Q: A leucine stands out among the many polar side chains of this largely helical site, on an antibiotic biosynthesis monooxygenase from a Gammaproteobacteria bacterium. The binder is an antibody Fv.

The target sequence: MAVVLTGYIKVSRSERRVIQQHLAQHIQNTRQEAGCLAFEVNQSAEDDCVFTVFECFKDQAAFESHQARVKVSLWGEISRNAERVYSIETRDAATSVKAL

The starting heavy and light chains: VH: EVQLVESGGVLVKPGGSLKLSCAASGFTFSENLMSWVRQTPEKRLEWVATIGTSGGRAYYTDDVKGRFTVSRDNARNNLFLQMSHLRSEDTGIYYCSRIWSYGESDFWGRGTTLTVSS VL: DIQMTQSPTSLSVSVGETVTITCRISENVYSGLAWYQQKEGKSPQLLVYATDNLEDGVPSRFSGSGSGTQYSLKINSLQSEDFGNYYCQHNLTIRFTFGGGTKVEIK

Co-folded model of the target and the binder:
Amino acid sequence: MAVVLTGYIKVSRSERRVIQQHLAQHIQNTRQEAGCLAFEVNQSAEDDCVFTVFECFKDQAAFESHQARVKVSLWGEISRNAERVYSIETRDAATSVKAL
Amino acid sequence: EVQLVESGGVLVKPGGSLKLSCAASGFTFSENLMSWVRQTPEKRLEWVATIGTSGGRAYYTDDVKGRFTVSRDNARNNLFLQMSHLRSEDTGIYYCSRIWSYGESDFWGRGTTLTVSS
Amino acid sequence: DIQMTQSPTSLSVSVGETVTITCRISENVYSGLAWYQQKEGKSPQLLVYATDNLEDGVPSRFSGSGSGTQYSLKINSLQSEDFGNYYCQHNLTIRFTFGGGTKVEIK
Repeated sequence: MAVVLTGYIKVSRSERRVIQQHLAQHIQNTRQEAGCLAFEVNQSAEDDCVFTVFECFKDQAAFESHQARVKVSLWGEISRNAERVYSIETRDAATSVKAL
Repeated sequence: EVQLVESGGVLVKPGGSLKLSCAASGFTFSENLMSWVRQTPEKRLEWVATIGTSGGRAYYTDDVKGRFTVSRDNARNNLFLQMSHLRSEDTGIYYCSRIWSYGESDFWGRGTTLTVSS
Repeated sequence: DIQMTQSPTSLSVSVGETVTITCRISENVYSGLAWYQQKEGKSPQLLVYATDNLEDGVPSRFSGSGSGTQYSLKINSLQSEDFGNYYCQHNLTIRFTFGGGTKVEIK
């Protein structure tokens, strides 16, 4: 039922600053979404072009609504060339299911 | 000191073409999205176009799509708006603006006036 | 596109009065709302971003508030230099639309 996303994005050095500049708005908007249970994005202390990502949404519909909003957002344009390395899994209320 | 200076606005007949320019200084131009916003004679503000930092992607309000092209020269800190098939409703003051952290236009140029009239 | 309805369209007020301008939006913009002031003969200037953050140099008599689909700009104890036009703008999407404007003029 719940959708859990973990991983990171990697941006070019030339885009690093505009990504960093607009990150706070993206986090704020995502955390205000009705089905968002957790949303964390952190710039890596080891590589300032890498941002670690953890997201949790109450169900698939909430996750899809999030993706649709991001696609047309300012963040969506700013981050469109970022390399995304994600692992997504679905968890039932009664059991946890880890997807690879 | 951040400065944005538009130029190129003149009187043009309907169907005509014109290129507006915006000279930027006092900030790292290539790191910011830039927009064109126009103000109608009725004092309404209308978003016209936004261009990404590299100039590779641009976005337009529907009624200018296909007629206007926004571009940028990051080496010379210039933003441009190429306009064609101009209509009377394109009349207004054209501002360039810098897009900042929360999507706000934190600096606006002085504006350049375009008049489209027979 | 997101519809922006700004009210009132105009206000006639005296120095020292308190003014509230409202921006209603067709969908949730997640506090992504800015306010601009334009004085006669000048270009617009940013007053407030992200609902309630004052831009540097903006007097504390200005304040923003709101959430979801309704936002407000408040001017406490209006001064003579505050007369002009005020505009809201959303930045939820890359297609930044503006409210219709509010003219604040001397009574």

How does the interface begin?

A: That leucine, L74, meets light I94 and light F96, while heavy CDR-H3 lies along the helix carrying Q21 and Q25. Numbering is sequential along each chain. Binder residues are marked heavy or light, and the rest are the target's. Every structure and effect on binding here is a computational prediction, with nothing measured.

Q: If heavy W100->N and light N91->L are made, is binding predicted to suffer?

A: Yes, badly. In the baseline, our best design so far, heavy W100 rests against Q21 and light N91 hydrogen-bonds to Q25. Asparagine offers less surface, and leucine's side chain cannot make that bond. The variant has no reliable placement, and either swap could be responsible.

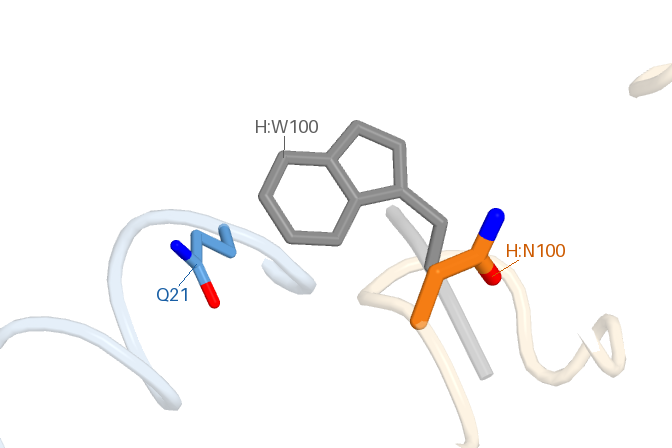
Heavy W100->N beside Q21, with the old side chain gray, the new one orange and target residues blue. Throughout, dashed lines are the polar contacts of just the one model drawn; some don't hold up in repeat predictions, and the text doesn't count them.

Q: What happens to predicted binding with light Y30->N and light T93->F?

A: It gets much weaker. Light Y30 spreads across N29, Q32, E33 and R69, while light T93 only grazes V72, S73 and L74. Losing the broad ring or adding bulk near L74 may explain why no convincing complex emerges.

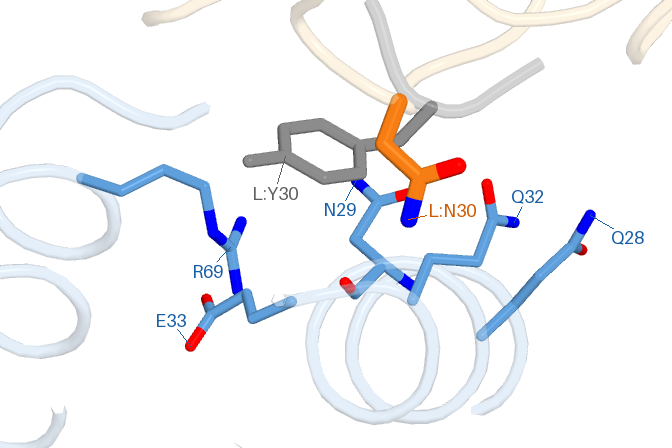
Light Y30->N, overlaid on the baseline pose, near N29, Q32, E33 and R69.

Q: Does a variant with heavy I99->V, heavy G103->I and light L92->Y retain less predicted affinity than the baseline?

A: No, it holds more, and becomes the baseline. Light Y92 lies against R69 and S73, which the leucine only brushed, and forms a backbone-to-backbone hydrogen bond with L74. Heavy I103 reaches Q20 and Q21, whereas heavy V99 stays peripheral. Heavy Y102 gains a bond to Q28, though heavy W100 leaves Q21. Larger side chains probably fill unused space, but the credit cannot be divided.

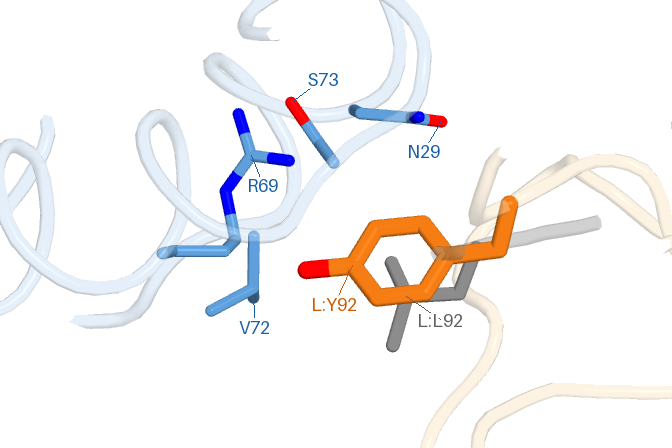
Light L92->Y near N29, R69, V72 and S73.

Q: Is heavy N32->Y with light S31->N expected to bind worse?

A: Yes, far worse. In the baseline, heavy N32 hydrogen-bonds to Q21, and light S31 bonds to N29 and touches Q28. Both replacements are larger and might disturb these close contacts, but the variant's position is too uncertain to tell.

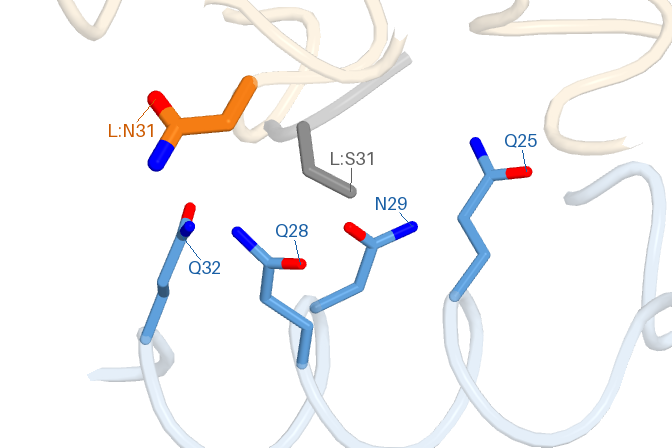
Light S31->N, overlaid on the baseline pose, near Q25, Q28, N29 and Q32.

Q: Would light Y30->S and light F96->L hurt modelled binding?

A: Yes, severely. Light Y30 covers N29 and R69, and light F96 covers L74. No dependable pose remains, plausibly because smaller side chains replace flat aromatic surfaces at both places.

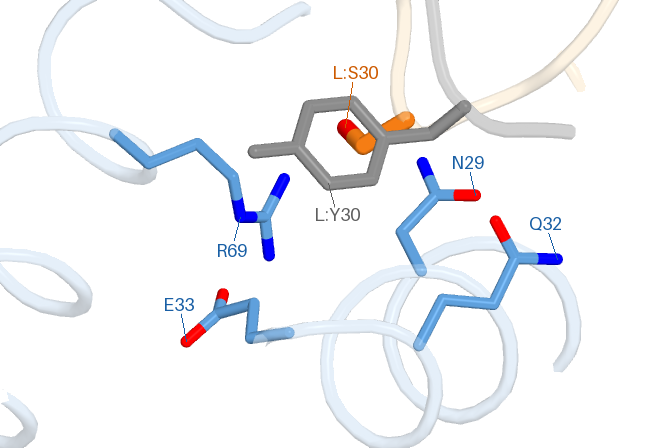
Light Y30->S, overlaid on the baseline pose, near N29, Q32, E33 and R69.

Q: What is the forecast if we go with heavy E31->D and heavy T53->I?

A: Binding improves, and both swaps carry forward. Heavy D31 keeps an acidic group against positively charged R17. Heavy I53 retains the threonine's contact with V18 and extends to E15. A more hydrophobic side chain should suit that valine, although this step does not separate the swaps.

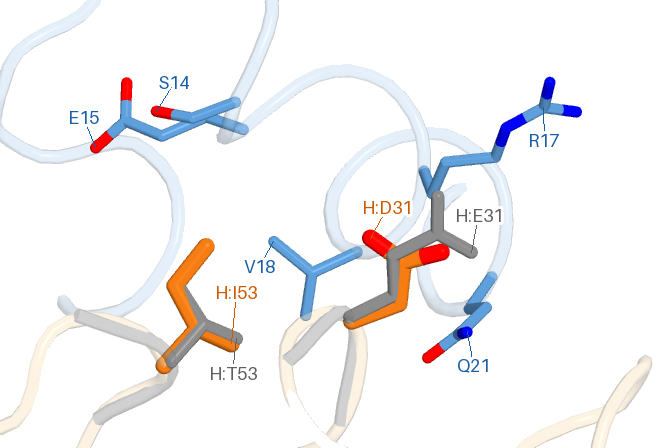
Heavy E31->D and heavy T53->I near E15, R17, V18 and Q21.

Q: Does heavy N32->Y with light G32->S lower the computed affinity?

A: No, it raises it, giving a new baseline. Heavy N32 has only a faint contact with Q21 by now, and the tyrosine settles against it. Light S32 adds a hydroxyl where glycine had no side chain, and hydrogen-bonds to Q25 and N29. Light S31 shifts its bonding from N29 to Q32. Since this same tyrosine was in an earlier setback, its companion swap or surroundings seem to matter.

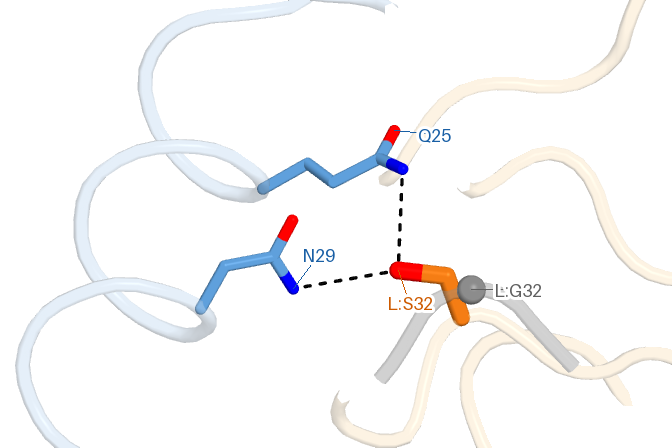
Light G32->S beside Q25 and N29.

Q: Is heavy I53->Y with heavy I103->Q predicted to be a poorer binder?

A: Yes, by a wide margin. Heavy Y53 only skims V18 and I78, losing the isoleucine's fit against E15 and V18. Heavy Q103 finds no lasting partner in place of Q21. The pose shifts, and heavy D31 and heavy S101 lose their bonds to Q21. Compact hydrophobic side chains may fit these spots better.

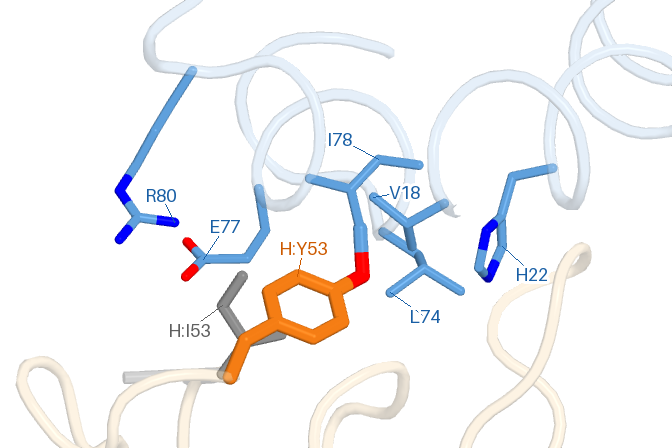
Heavy I53->Y near V18, L74 and I78, with the old binder overlaid on the new pose.

Q: If light Y30->F and light Y92->K are made, should we expect binding to suffer?

A: Yes, greatly. Both tyrosines lie against N29 and R69. Phenylalanine keeps the ring without its hydroxyl, while lysine loses the ring and would bring positive charge near R69. Repulsion is plausible, but there is no trustworthy pose to check.

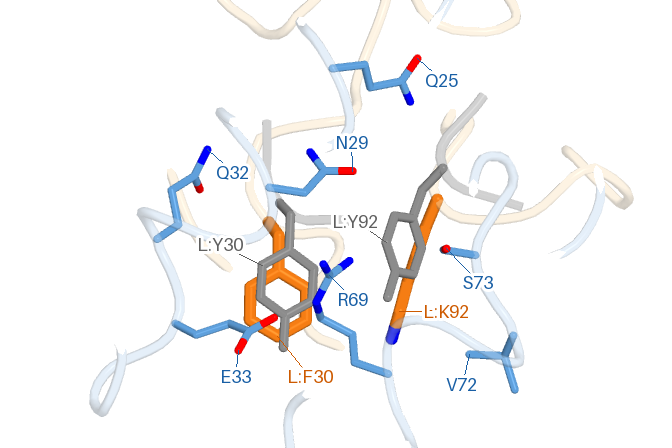
Light Y30->F and light Y92->K, overlaid on the baseline pose, near N29, Q32, R69 and S73.

Q: What do heavy D31->S and light I94->M do to modelled binding?

A: They weaken it sharply. Heavy D31 sits against R17 and bonds to Q21 through its backbone, while light I94 touches L74 and E77. Serine drops the charge, and methionine replaces a branched shape with a flexible one. Either might be why the Fv finds no clear position.

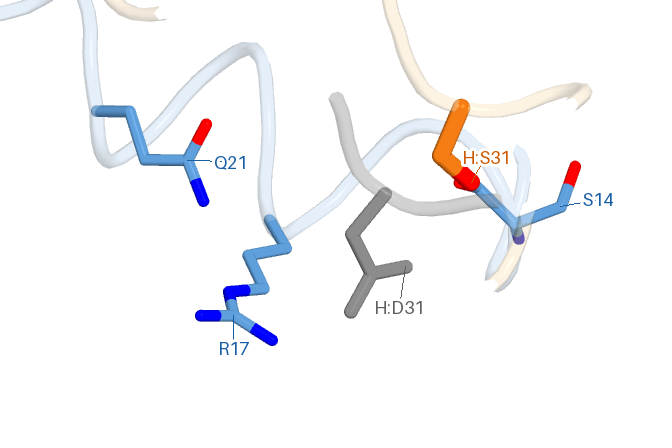
Heavy D31->S near S14, R17 and Q21.

Q: Does heavy Y102->M with light F96->D retain less predicted affinity?

A: Yes, much less. Heavy Y102 lies along A24, Q25 and Q28 and hydrogen-bonds to Q28, a combination methionine is poorly suited to copy. Aspartate would put a charge against hydrophobic L74, where light F96 sits. Both look costly, though the resulting complex is too uncertain to interpret.

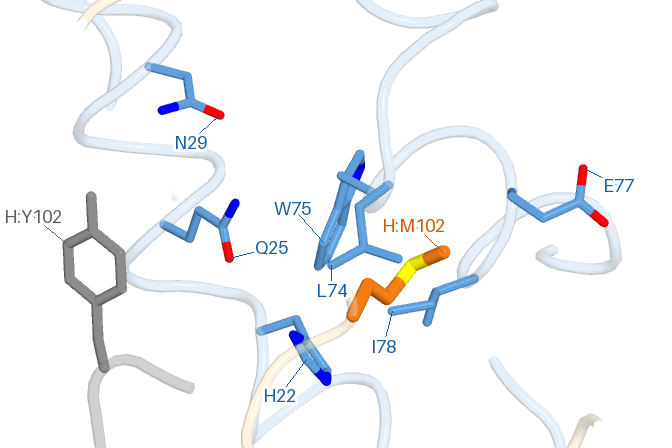
Heavy Y102->M, overlaid on the baseline pose, near H22, Q25, N29 and L74.

Q: Is heavy D31->Y with light S32->N computed to bind worse?

A: No, they're comparable, and the baseline stays. Heavy Y31 preserves the contact with R17 and the backbone bond to Q21, so an acid appears dispensable there. Light N32 bonds to Q25 and N29 as serine does, and its extra contact with Q25 brings no evident net gain.

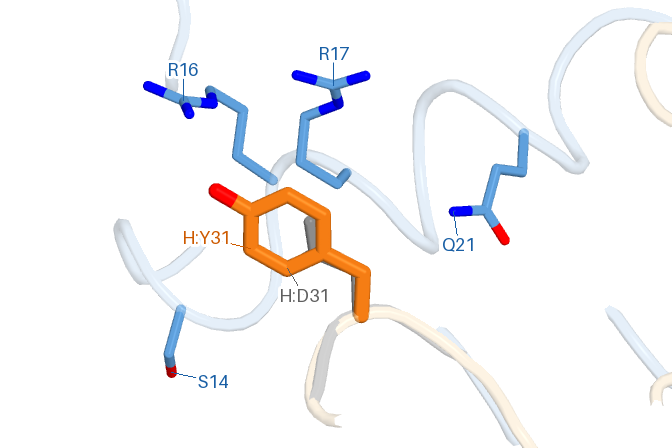
Heavy D31->Y near S14, R16, R17 and Q21.

Q: Would predicted binding suffer with light S31->D and light I94->N?

A: Yes, considerably. Light S31 hydrogen-bonds to Q32, and aspartate lacks its donor hydroxyl. Asparagine would replace the hydrophobic surface that light I94 offers L74. Either mismatch could explain why no credible arrangement appears.

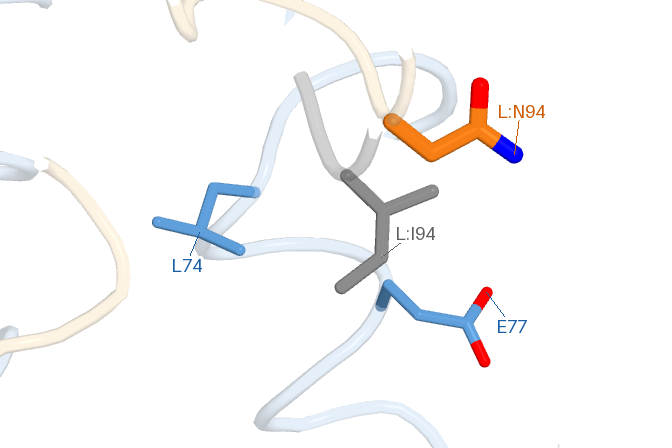
Light I94->N, overlaid on the baseline pose, beside L74 and E77.

Q: What is expected from heavy Y32->L and light S31->P?

A: Much weaker binding, in a different pose. Heavy L32 meets R13 instead of Q21, and light P31 has no consistent contact to replace the bond to Q32. Proline removes the hydroxyl and constrains the backbone, which may help dislodge the Fv.

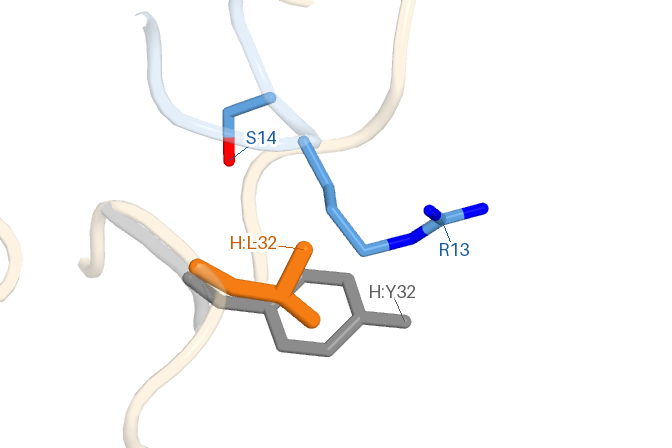
Heavy Y32->L near R13 and S14, with the old binder overlaid on the new pose.

Q: Does heavy Y102->F with light Y92->S keep less of the modelled affinity?

A: Yes, far less. Heavy F102 still lies along A24, Q25 and Q28, but cannot hydrogen-bond to Q28. Light S92 loses the R69 contact and the backbone bond with L74, and only brushes Q25, N29 and S73. New contacts elsewhere, including heavy V99 against L74, apparently do not compensate.

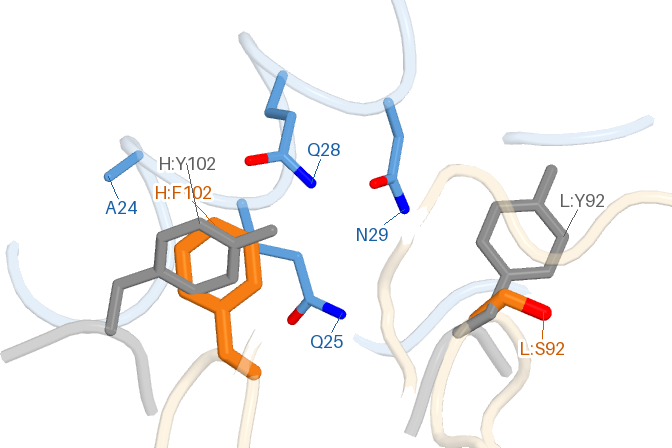
Heavy Y102->F and light Y92->S near A24, Q25, Q28 and N29, with the old binder overlaid on the new pose.

Q: Is a variant with heavy I53->K, light Y30->S and light S31->M predicted to bind worse?

A: Yes, much worse. Lysine might pair with E15, but would bring charge beside V18. The light swaps remove the ring covering N29, Q32 and R69 and the hydroxyl bonding to Q32. With no settled pose, the blame cannot be assigned.

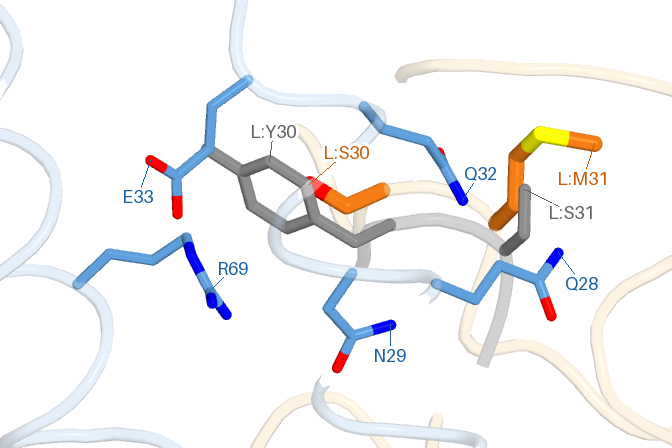
Light Y30->S and light S31->M, overlaid on the baseline pose, near N29, Q32, E33 and R69.

Q: If heavy Y32->F and heavy R57->Y are made, does computed binding suffer?

A: Yes, markedly. Heavy R57 forms a salt bridge with E77, despite lying near positively charged R80, and tyrosine cannot replace that pairing. Heavy F32 keeps the kind of ring that meets Q21, so the lost bridge is a natural suspect, but no firm placement supports the idea.

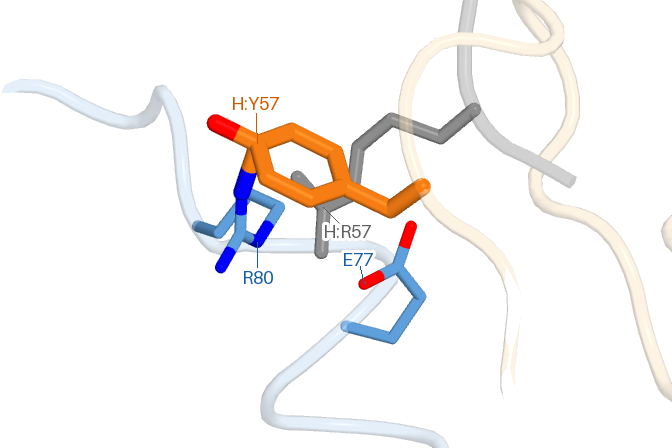
Heavy R57->Y beside E77 and R80.

Q: What happens to predicted binding with heavy I103->D and light Y30->F?

A: It drops steeply. Heavy D103 leaves Q21, hydrogen-bonds to H22 and lies against L74, probably an awkward place for a charge. Light F30 keeps contact with Q32 but loses N29, R69 and the tyrosine's backbone bonds. Light Y92 also slips off S73, so the new bond accompanies a wider loosening.

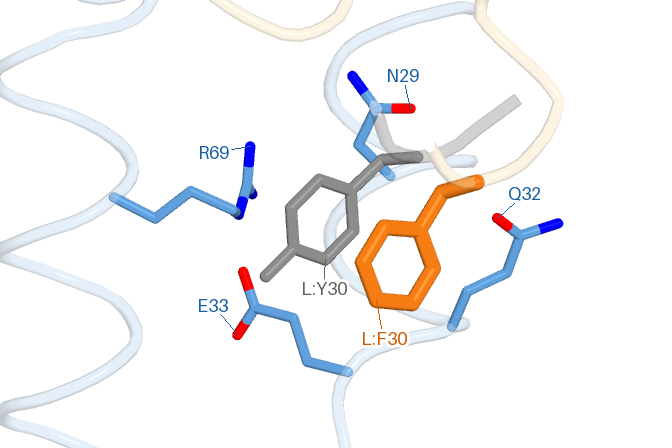
Light Y30->F near N29, Q32, E33 and R69.

Q: Which design comes out best overall?

A: The baseline from the seventh step, which has a confidently modelled interface and is predicted to bind far better than the start. It carries heavy E31->D, N32->Y, T53->I, I99->V and G103->I, with light G32->S and L92->Y.

Its sequences: VH: EVQLVESGGVLVKPGGSLKLSCAASGFTFSDYLMSWVRQTPEKRLEWVATIGISGGRAYYTDDVKGRFTVSRDNARNNLFLQMSHLRSEDTGIYYCSRVWSYIESDFWGRGTTLTVSS VL: DIQMTQSPTSLSVSVGETVTITCRISENVYSSLAWYQQKEGKSPQLLVYATDNLEDGVPSRFSGSGSGTQYSLKINSLQSEDFGNYYCQHNYTIRFTFGGGTKVEIK

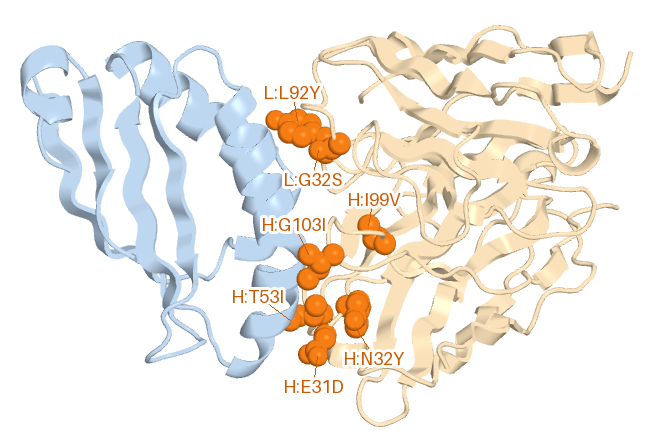
The final complex, with the target pale blue, the binder pale orange and side chains that differ from the start as orange spheres.

Q: What does this target want from a binder?

A: The predictions favor broad rings and well-placed hydrogen bonds along the glutamine-rich helix, with hydrophobic cover for L74 and V18. Swaps always come in groups, so each positional preference is an inference.

Tyrosines at light 30 and light 92 cover N29 and R69, while those at heavy 32 and heavy 102 meet Q21 and the A24 to Q28 stretch. Small polar residues at light 31, 32 and 91 bond to Q25, N29 and Q32, with serine or asparagine serving at light 32. Light I94 and light F96 cover L74, heavy I53 suits V18, and heavy I103 rests against Q21. Heavy R57 and heavy Y59 hold E77, while heavy 31 accepts an acid or tyrosine beside R17.

The predictions argue against replacing those interface tyrosines, even with phenylalanine, changing light S31, putting polar or charged side chains against L74, or giving up the salt bridge to E77.